A histidine sits amid a helical face of mitochondrial tetratricopeptide repeat protein 19 from Eupercaria, with leucines and charged side chains around it. That face is our target, and the binder is a 124-residue nanobody.

Target sequence: MSDLATVLDLRGLHAEALALVRRAVDLSRSAGHPDQHVLLGNMAGILLHTGRLEDSVRFYLEALGLARQAGDQEAVDQIHLGLQEVKKRDQERKEKEEAAQK

Starting nanobody: DVQLVESGGGLVQPGGSLRLSCAYSGSISDLSIMDWYRQAPGKERELVAGIVSLGGGFADSTNYADSVKGRFTISRDSAKNTVYLQMNSLKPEDTAVYYCNAQLYRGPPRSDYWGQGTQVTVSS

Predicted complex (target, then binder):
Amino acid sequence: MSDLATVLDLRGLHAEALALVRRAVDLSRSAGHPDQHVLLGNMAGILLHTGRLEDSVRFYLEALGLARQAGDQEAVDQIHLGLQEVKKRDQERKEKEEAAQK
Amino acid sequence: DVQLVESGGGLVQPGGSLRLSCAYSGSISDLSIMDWYRQAPGKERELVAGIVSLGGGFADSTNYADSVKGRFTISRDSAKNTVYLQMNSLKPEDTAVYYCNAQLYRGPPRSDYWGQGTQVTVSS
Repeated sequence: MSDLATVLDLRGLHAEALALVRRAVDLSRSAGHPDQHVLLGNMAGILLHTGRLEDSVRFYLEALGLARQAGDQEAVDQIHLGLQEVKKRDQERKEKEEAAQK
Repeated sequence: DVQLVESGGGLVQPGGSLRLSCAYSGSISDLSIMDWYRQAPGKERELVAGIVSLGGGFADSTNYADSVKGRFTISRDSAKNTVYLQMNSLKPEDTAVYYCNAQLYRGPPRSDYWGQGTQVTVSS
């Protein structure tokens, strides 16, 4: 389910990808699945691609906490890269807004 | 470089409270991830609580290990360059050296900074 959501995101089908990842996160939470941080990170990536930066941060931060508790350093590093991209896009959004007003 | 200095540790009875402080200095980016870890004798260092601040109007986000949820609270006072860990309802199993950690992502690899640690002992 997570892999299908990633493929849909790459093809620009963000709404369907979000719905699939949301379902996977819900299933993982009820089963206590050890991959919760991976699913949350995927959701954060989709939100980032749709420009929902604030929501993306929320999911990245939850994923980061779980990945650190699990000792999954690869996931931690990927989440940090995602947060850096959020910061970059937030800065670009602010620069465009400032330029438009001036 | 970032320098981290912990304080507030000590000896306390079970059920008691302590507040740890982590004062930081140096240049910190808008993105800051500040954590408290602890290490009990003979045990691996473990994450206790974390706080993430991205700046730019994003609210701070906190997370906790299951073993401390409801008892410990992490907070940040950015005007004082300090992160706090309020520890309530302390138990003997909370006995450990507590470390402050800061993570800055300036490019691969990320930069990690650690304080020297402060001892917390919970004993009757």

Every structure and effect on binding here is computed by a prediction model, not measured. Residues are numbered sequentially along each chain, without an antibody numbering scheme.

At the start, the nanobody's Ile33 and Tyr105 lie against that histidine, His80, while its Asp35 and Arg110 form salt bridges with the target's Arg68 and Asp77. Each candidate edits the best design so far, called the baseline, in its three binding loops, CDR1 to CDR3.

## Candidate 1: S29A, D35N, Y105T

Together, S29A, D35N and Y105T are predicted to weaken binding. Asparagine lacks the charge that pairs Asp35 with target Arg68, and threonine lacks the ring Tyr105 lays against target His80 and Gln84. Either could matter, but the candidate cannot be placed reliably on the target.

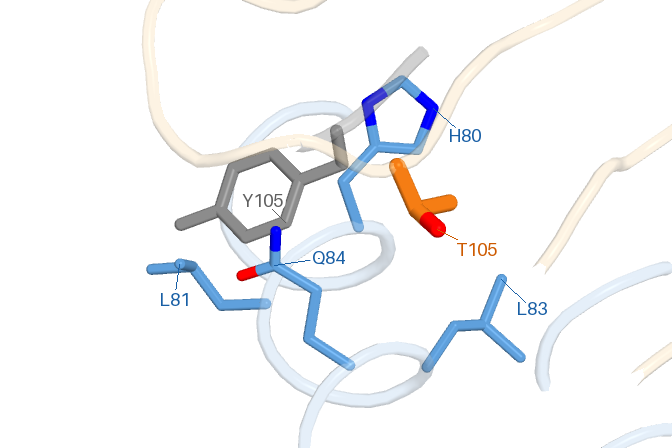
Y105T beside target His80, Leu81, Leu83 and Gln84, with the old side chain gray, the new one orange and target residues blue. In every panel, a dashed line is a polar contact in that particular model; the text follows the consensus of the predictions, so the two can differ.

## Candidate 2: D30R, Y105K

D30R with Y105K gives a predicted loss. Asp30 in CDR1 only grazes target Lys87, though an arginine there might repel it, and Tyr105 in CDR3 again loses its ring. With no dependable binding pose, both explanations are tentative.

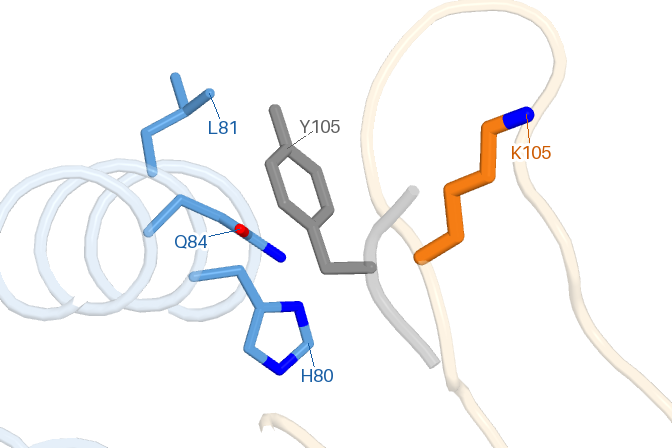
Y105K near target His80, Leu81 and Gln84.

## Candidate 3: S29F, D30N, L31R

The CDR1 edits S29F, D30N and L31R are expected to hurt. Ser29 and Asp30 merely brush target Lys87, whereas Leu31 rests on target Leu83. A charged arginine may suit that greasy neighbor poorly, although the new contacts are uncertain.

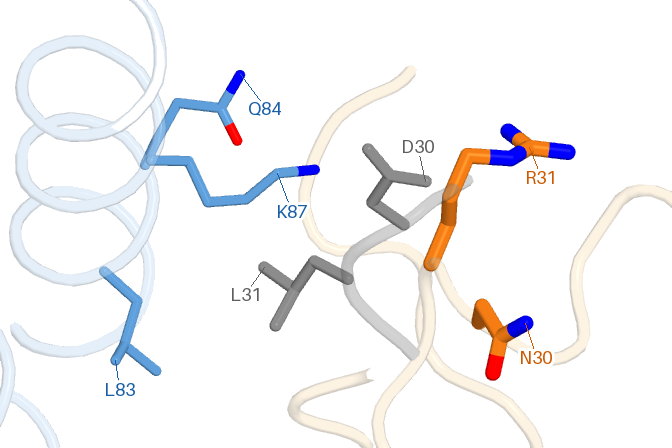
L31R and D30N, overlaid on the baseline pose, near target Leu83, Gln84 and Lys87.

## Candidate 4: I33F, F58Y, S111T

With I33F, F58Y and S111T, the nanobody is predicted to bind more tightly. In CDR1, Phe33 keeps isoleucine's contacts with target Leu64 and His80 and adds Val76 and Leu83. Tyr58 in CDR2 still meets target Val57 and Asp90, and position 111 stays uninvolved. Broader hydrophobic packing by Phe33 is a plausible cause, though it is not tested alone. All three edits carry forward.

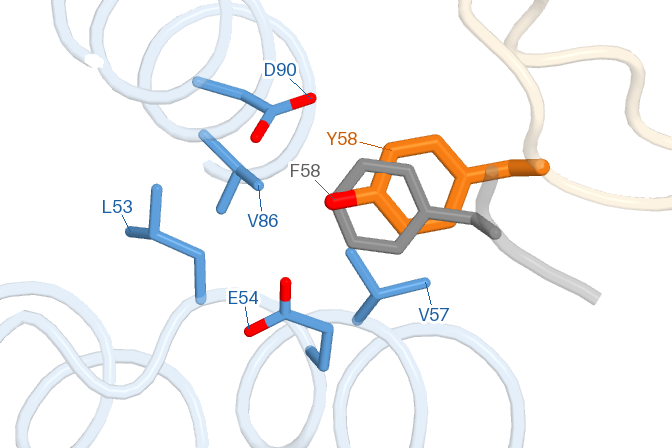
F58Y near target Val57, Val86 and Asp90.

## Candidate 5: Y105S

Y105S alone brings a predicted loss. In the baseline, Tyr105 leans on target His80 and Leu81 and makes a backbone hydrogen bond to Gln84. Serine offers a hydroxyl too, yet yields no reliable pose, suggesting that the ring's size and reach matter.

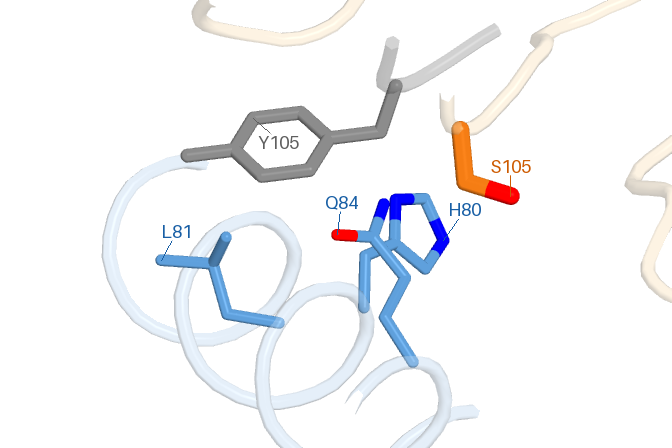
Y105S beside target His80, Leu81 and Gln84.

## Candidate 6: D30N, F33L, Y105V

Combining D30N, F33L and Y105V is predicted to weaken binding greatly. Asp30 is marginal, but Phe33 and Tyr105 both press on target His80. The replacements for those two remain hydrophobic but may cover too little surface, and the pose becomes uncertain.

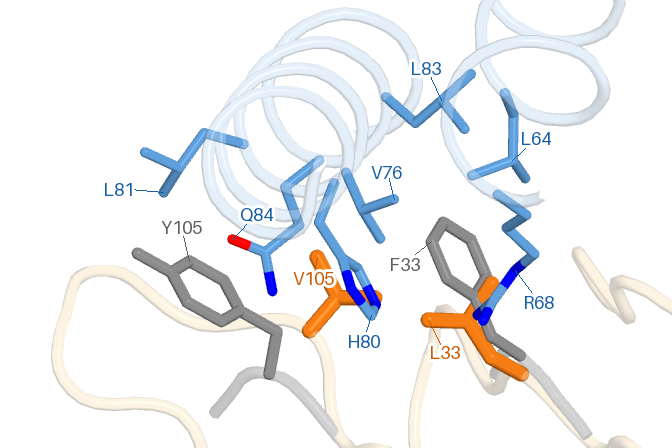
F33L and Y105V, overlaid on the baseline pose, near target Leu64, Val76, His80 and Leu81.

## Candidate 7: D35W

D35W is expected to hurt badly. It swaps the CDR1 acid paired with target Arg68 for a bulky, neutral ring. No trustworthy pose emerges, and lost charge, crowding or both could be responsible.

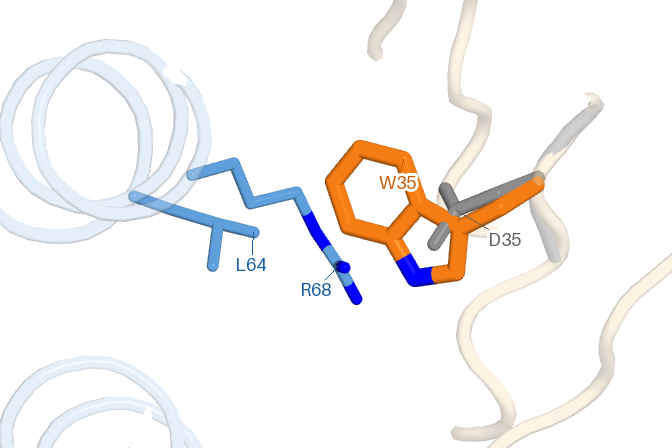
D35W, overlaid on the baseline pose, near target Leu64 and Arg68.

## Candidate 8: Y58E

Y58E produces a large predicted loss. Tyr58 lies against target Val57 and Asp90. Glutamate would probably cover the valine poorly and repel the aspartate, though its placement is unresolved.

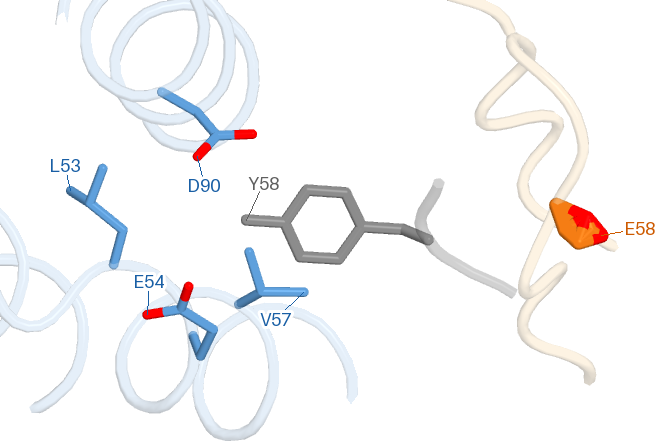
Y58E, overlaid on the baseline pose, near target Glu54, Val57 and Asp90.

## Candidate 9: M34L, V52F

M34L and V52F are predicted to strengthen binding. Where Val52 in CDR2 meets only target Leu61, phenylalanine also reaches Leu64, His80 and Leu83, apparently filling out the hydrophobic patch. Position 34 makes no lasting contact, though it could act indirectly. Nearby, the nanobody's Leu31 gains a backbone hydrogen bond to target His80, and its Phe33 settles against target Arg68. Both edits join the baseline.

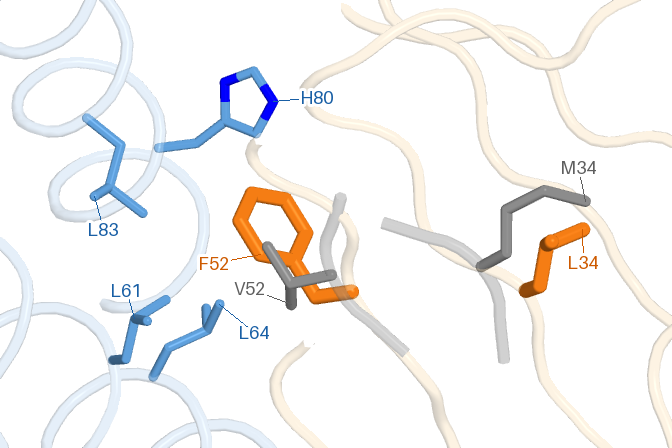
V52F and M34L with target Leu61, Leu64, His80 and Leu83.

## Candidate 10: P109S

P109S is expected to help. Neither residue holds a contact with the target, but the surrounding CDR3 engages differently. Tyr105 gains a hydrogen bond to target Gln73 and packing against Asp77, while the backbone of Gly107 bonds to target Gln84. Elsewhere, the nanobody's Leu54 leaves target Leu83. Removing a rigid proline may let the loop settle better, and the serine stays.

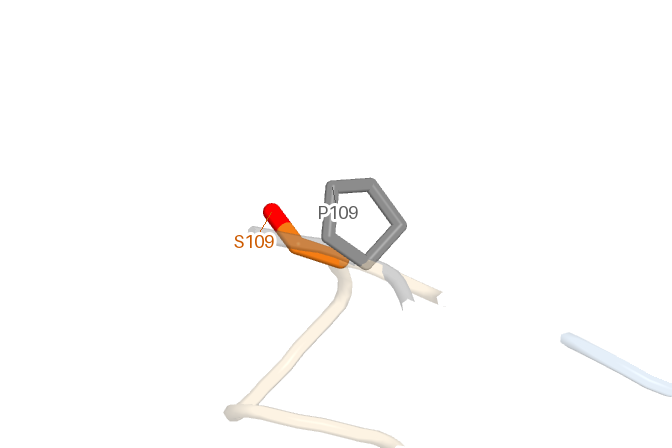
P109S, with no target residue close enough to draw.

## Candidate 11: L54M, G56Y

L54M with G56Y leaves predicted binding about the same. In CDR2, Met54 keeps target Val57 and adds Leu83, but loses a backbone hydrogen bond to Lys87. Tyr56 trades glycine's bond to target Lys94 for packing against Lys87 and a bond to its backbone. The exchanges may cancel out, and neither edit is kept.

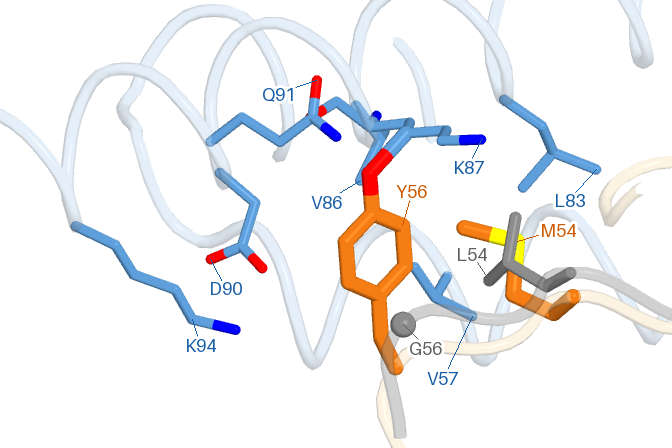
G56Y and L54M near target Val57, Leu83, Lys87 and Lys94.

## Candidate 12: R110L

The R110L candidate is predicted to bind far more weakly. Arg110 in CDR3 lies along target Gln73 and forms a salt bridge with Asp77. Leucine cannot pair with an acid, which likely explains why no convincing pose remains.

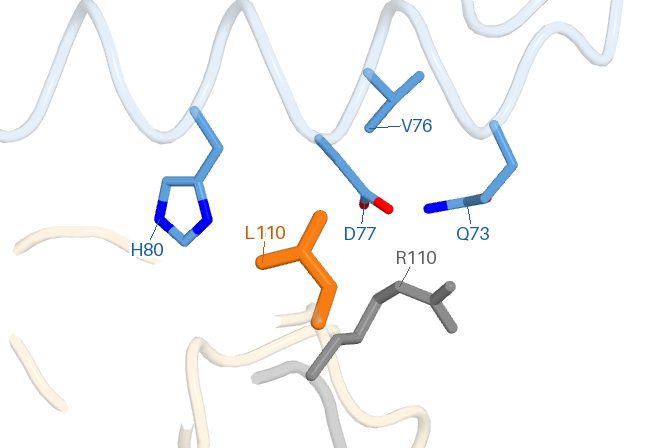
R110L near target Gln73, Val76, Asp77 and His80.

## Candidate 13: P108Y, R110Y

P108Y plus R110Y gives a steep predicted loss. Pro108 only skims target Leu81, so the missing salt bridge to target Asp77 is the stronger suspect, as with R110L. The new contacts cannot be assigned with confidence.

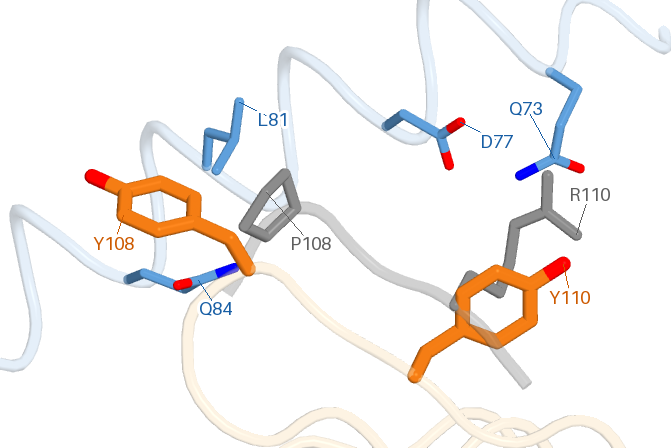
P108Y and R110Y, overlaid on the baseline pose, near target Gln73, Asp77 and Leu81.

## Candidate 14: S53I

S53I delivers a predicted gain and enters the baseline. This CDR2 position has no stable target contact before or after, though its neighbor Leu54 now packs against target Lys87. The effect may come through loop shape, but the contacts do not fully explain it.

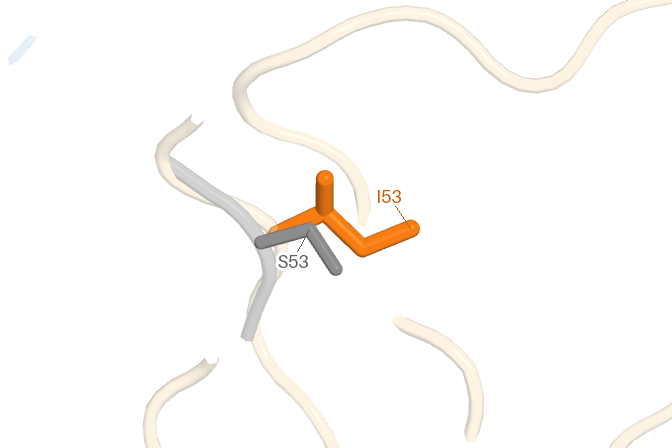
S53I, with no target residue near enough to show.

## Candidate 15: F33S, G56R

F33S and G56R are expected to hurt severely. Ser33 hydrogen-bonds to target Arg68 but gives up the ring's packing against Leu64, Arg68 and Val76. Arg56 loses the backbone bond to target Lys94 and hardly reaches Lys87, which also loses its packing with the nanobody's Leu54. The new polar contact seems a poor trade.

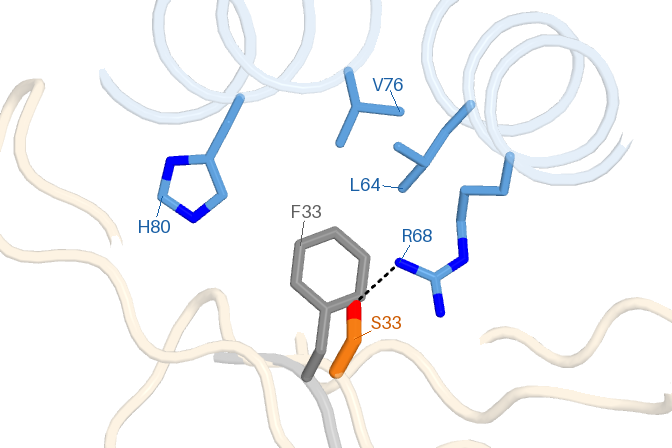
F33S near target Leu64, Arg68, Val76 and His80.

## Candidate 16: F52P, Y105F

F52P with Y105F is predicted to weaken binding sharply. Proline removes the ring from the target's leucine patch and may distort CDR2. Phe105 lacks the hydroxyl that likely supports tyrosine's hydrogen bonds to target Gln73 and Asp77. The pose is uncertain, and neither edit can be singled out.

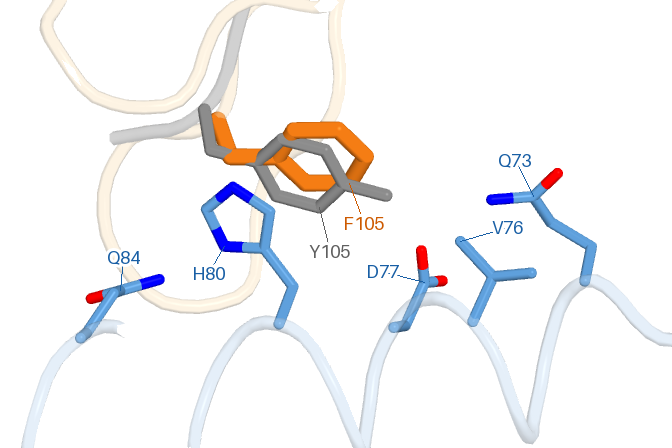
Y105F, overlaid on the baseline pose, near target Gln73, Asp77 and His80.

## Candidate 17: F33V, F52V, R110K

F33V, F52V and R110K add up to a large predicted loss. Both valines only graze the target, and Lys110, despite its charge, scarcely reaches target Asp77. The nanobody's Leu31 and Leu54 pick up target Leu83 but lose packing against His80 and Lys87, respectively. Smaller side chains appear to fall short here.

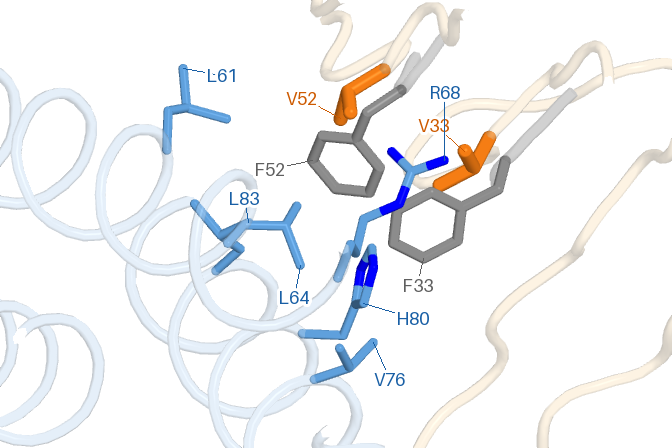
F52V and F33V near target Leu61, Leu64, Arg68 and His80.

## Candidate 18: P108S

P108S makes little predicted difference. Proline and serine alike just brush target Leu81, suggesting that this CDR3 side chain contributes little. The baseline stands.

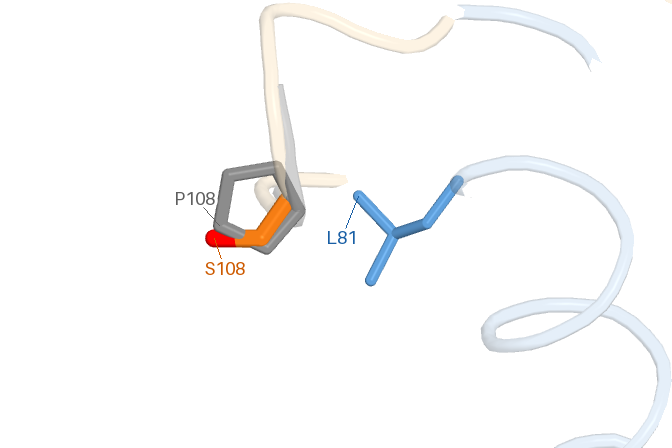
P108S beside target Leu81.

## What the target wants

Candidate 14 is the best overall, carrying I33F, M34L, V52F, S53I, F58Y, P109S and S111T. It is predicted to bind far more tightly than the starting nanobody, with moderate confidence in the modelled interface.

Final nanobody: DVQLVESGGGLVQPGGSLRLSCAYSGSISDLSFLDWYRQAPGKERELVAGIFILGGGYADSTNYADSVKGRFTISRDSAKNTVYLQMNSLKPEDTAVYYCNAQLYRGPSRTDYWGQGTQVTVSS

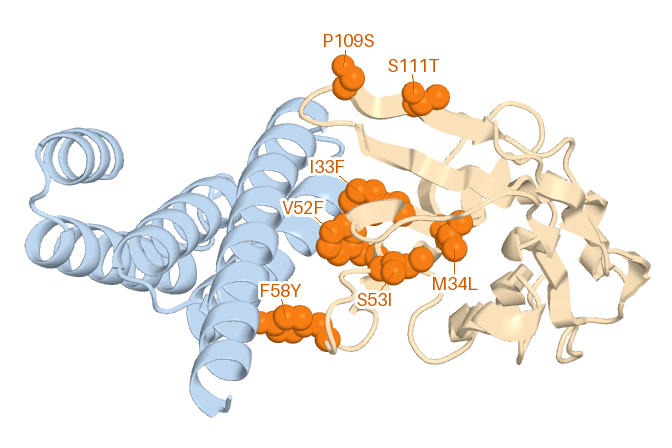
The final complex, with the target pale blue, the nanobody pale orange and side chains that differ from the start as orange spheres.

The predictions favor an aromatic core: the nanobody's Phe52 over target Leu61, Leu64, His80 and Leu83, and its Phe33 against target Leu64, Arg68 and Val76. Tyr105 adds packing on target His80 and hydrogen bonds to Gln73 and Asp77, while Tyr58 covers target Val57.

They also favor matched charges, with Asp35 facing target Arg68 and Arg110 facing target Asp77. The nanobody's Ile53 and Ser109 seem to help indirectly, through their loops.

The edits to avoid, on these predictions, are those that shrink the aromatic side chains, remove either of those salt bridges or put an acid at nanobody position 58.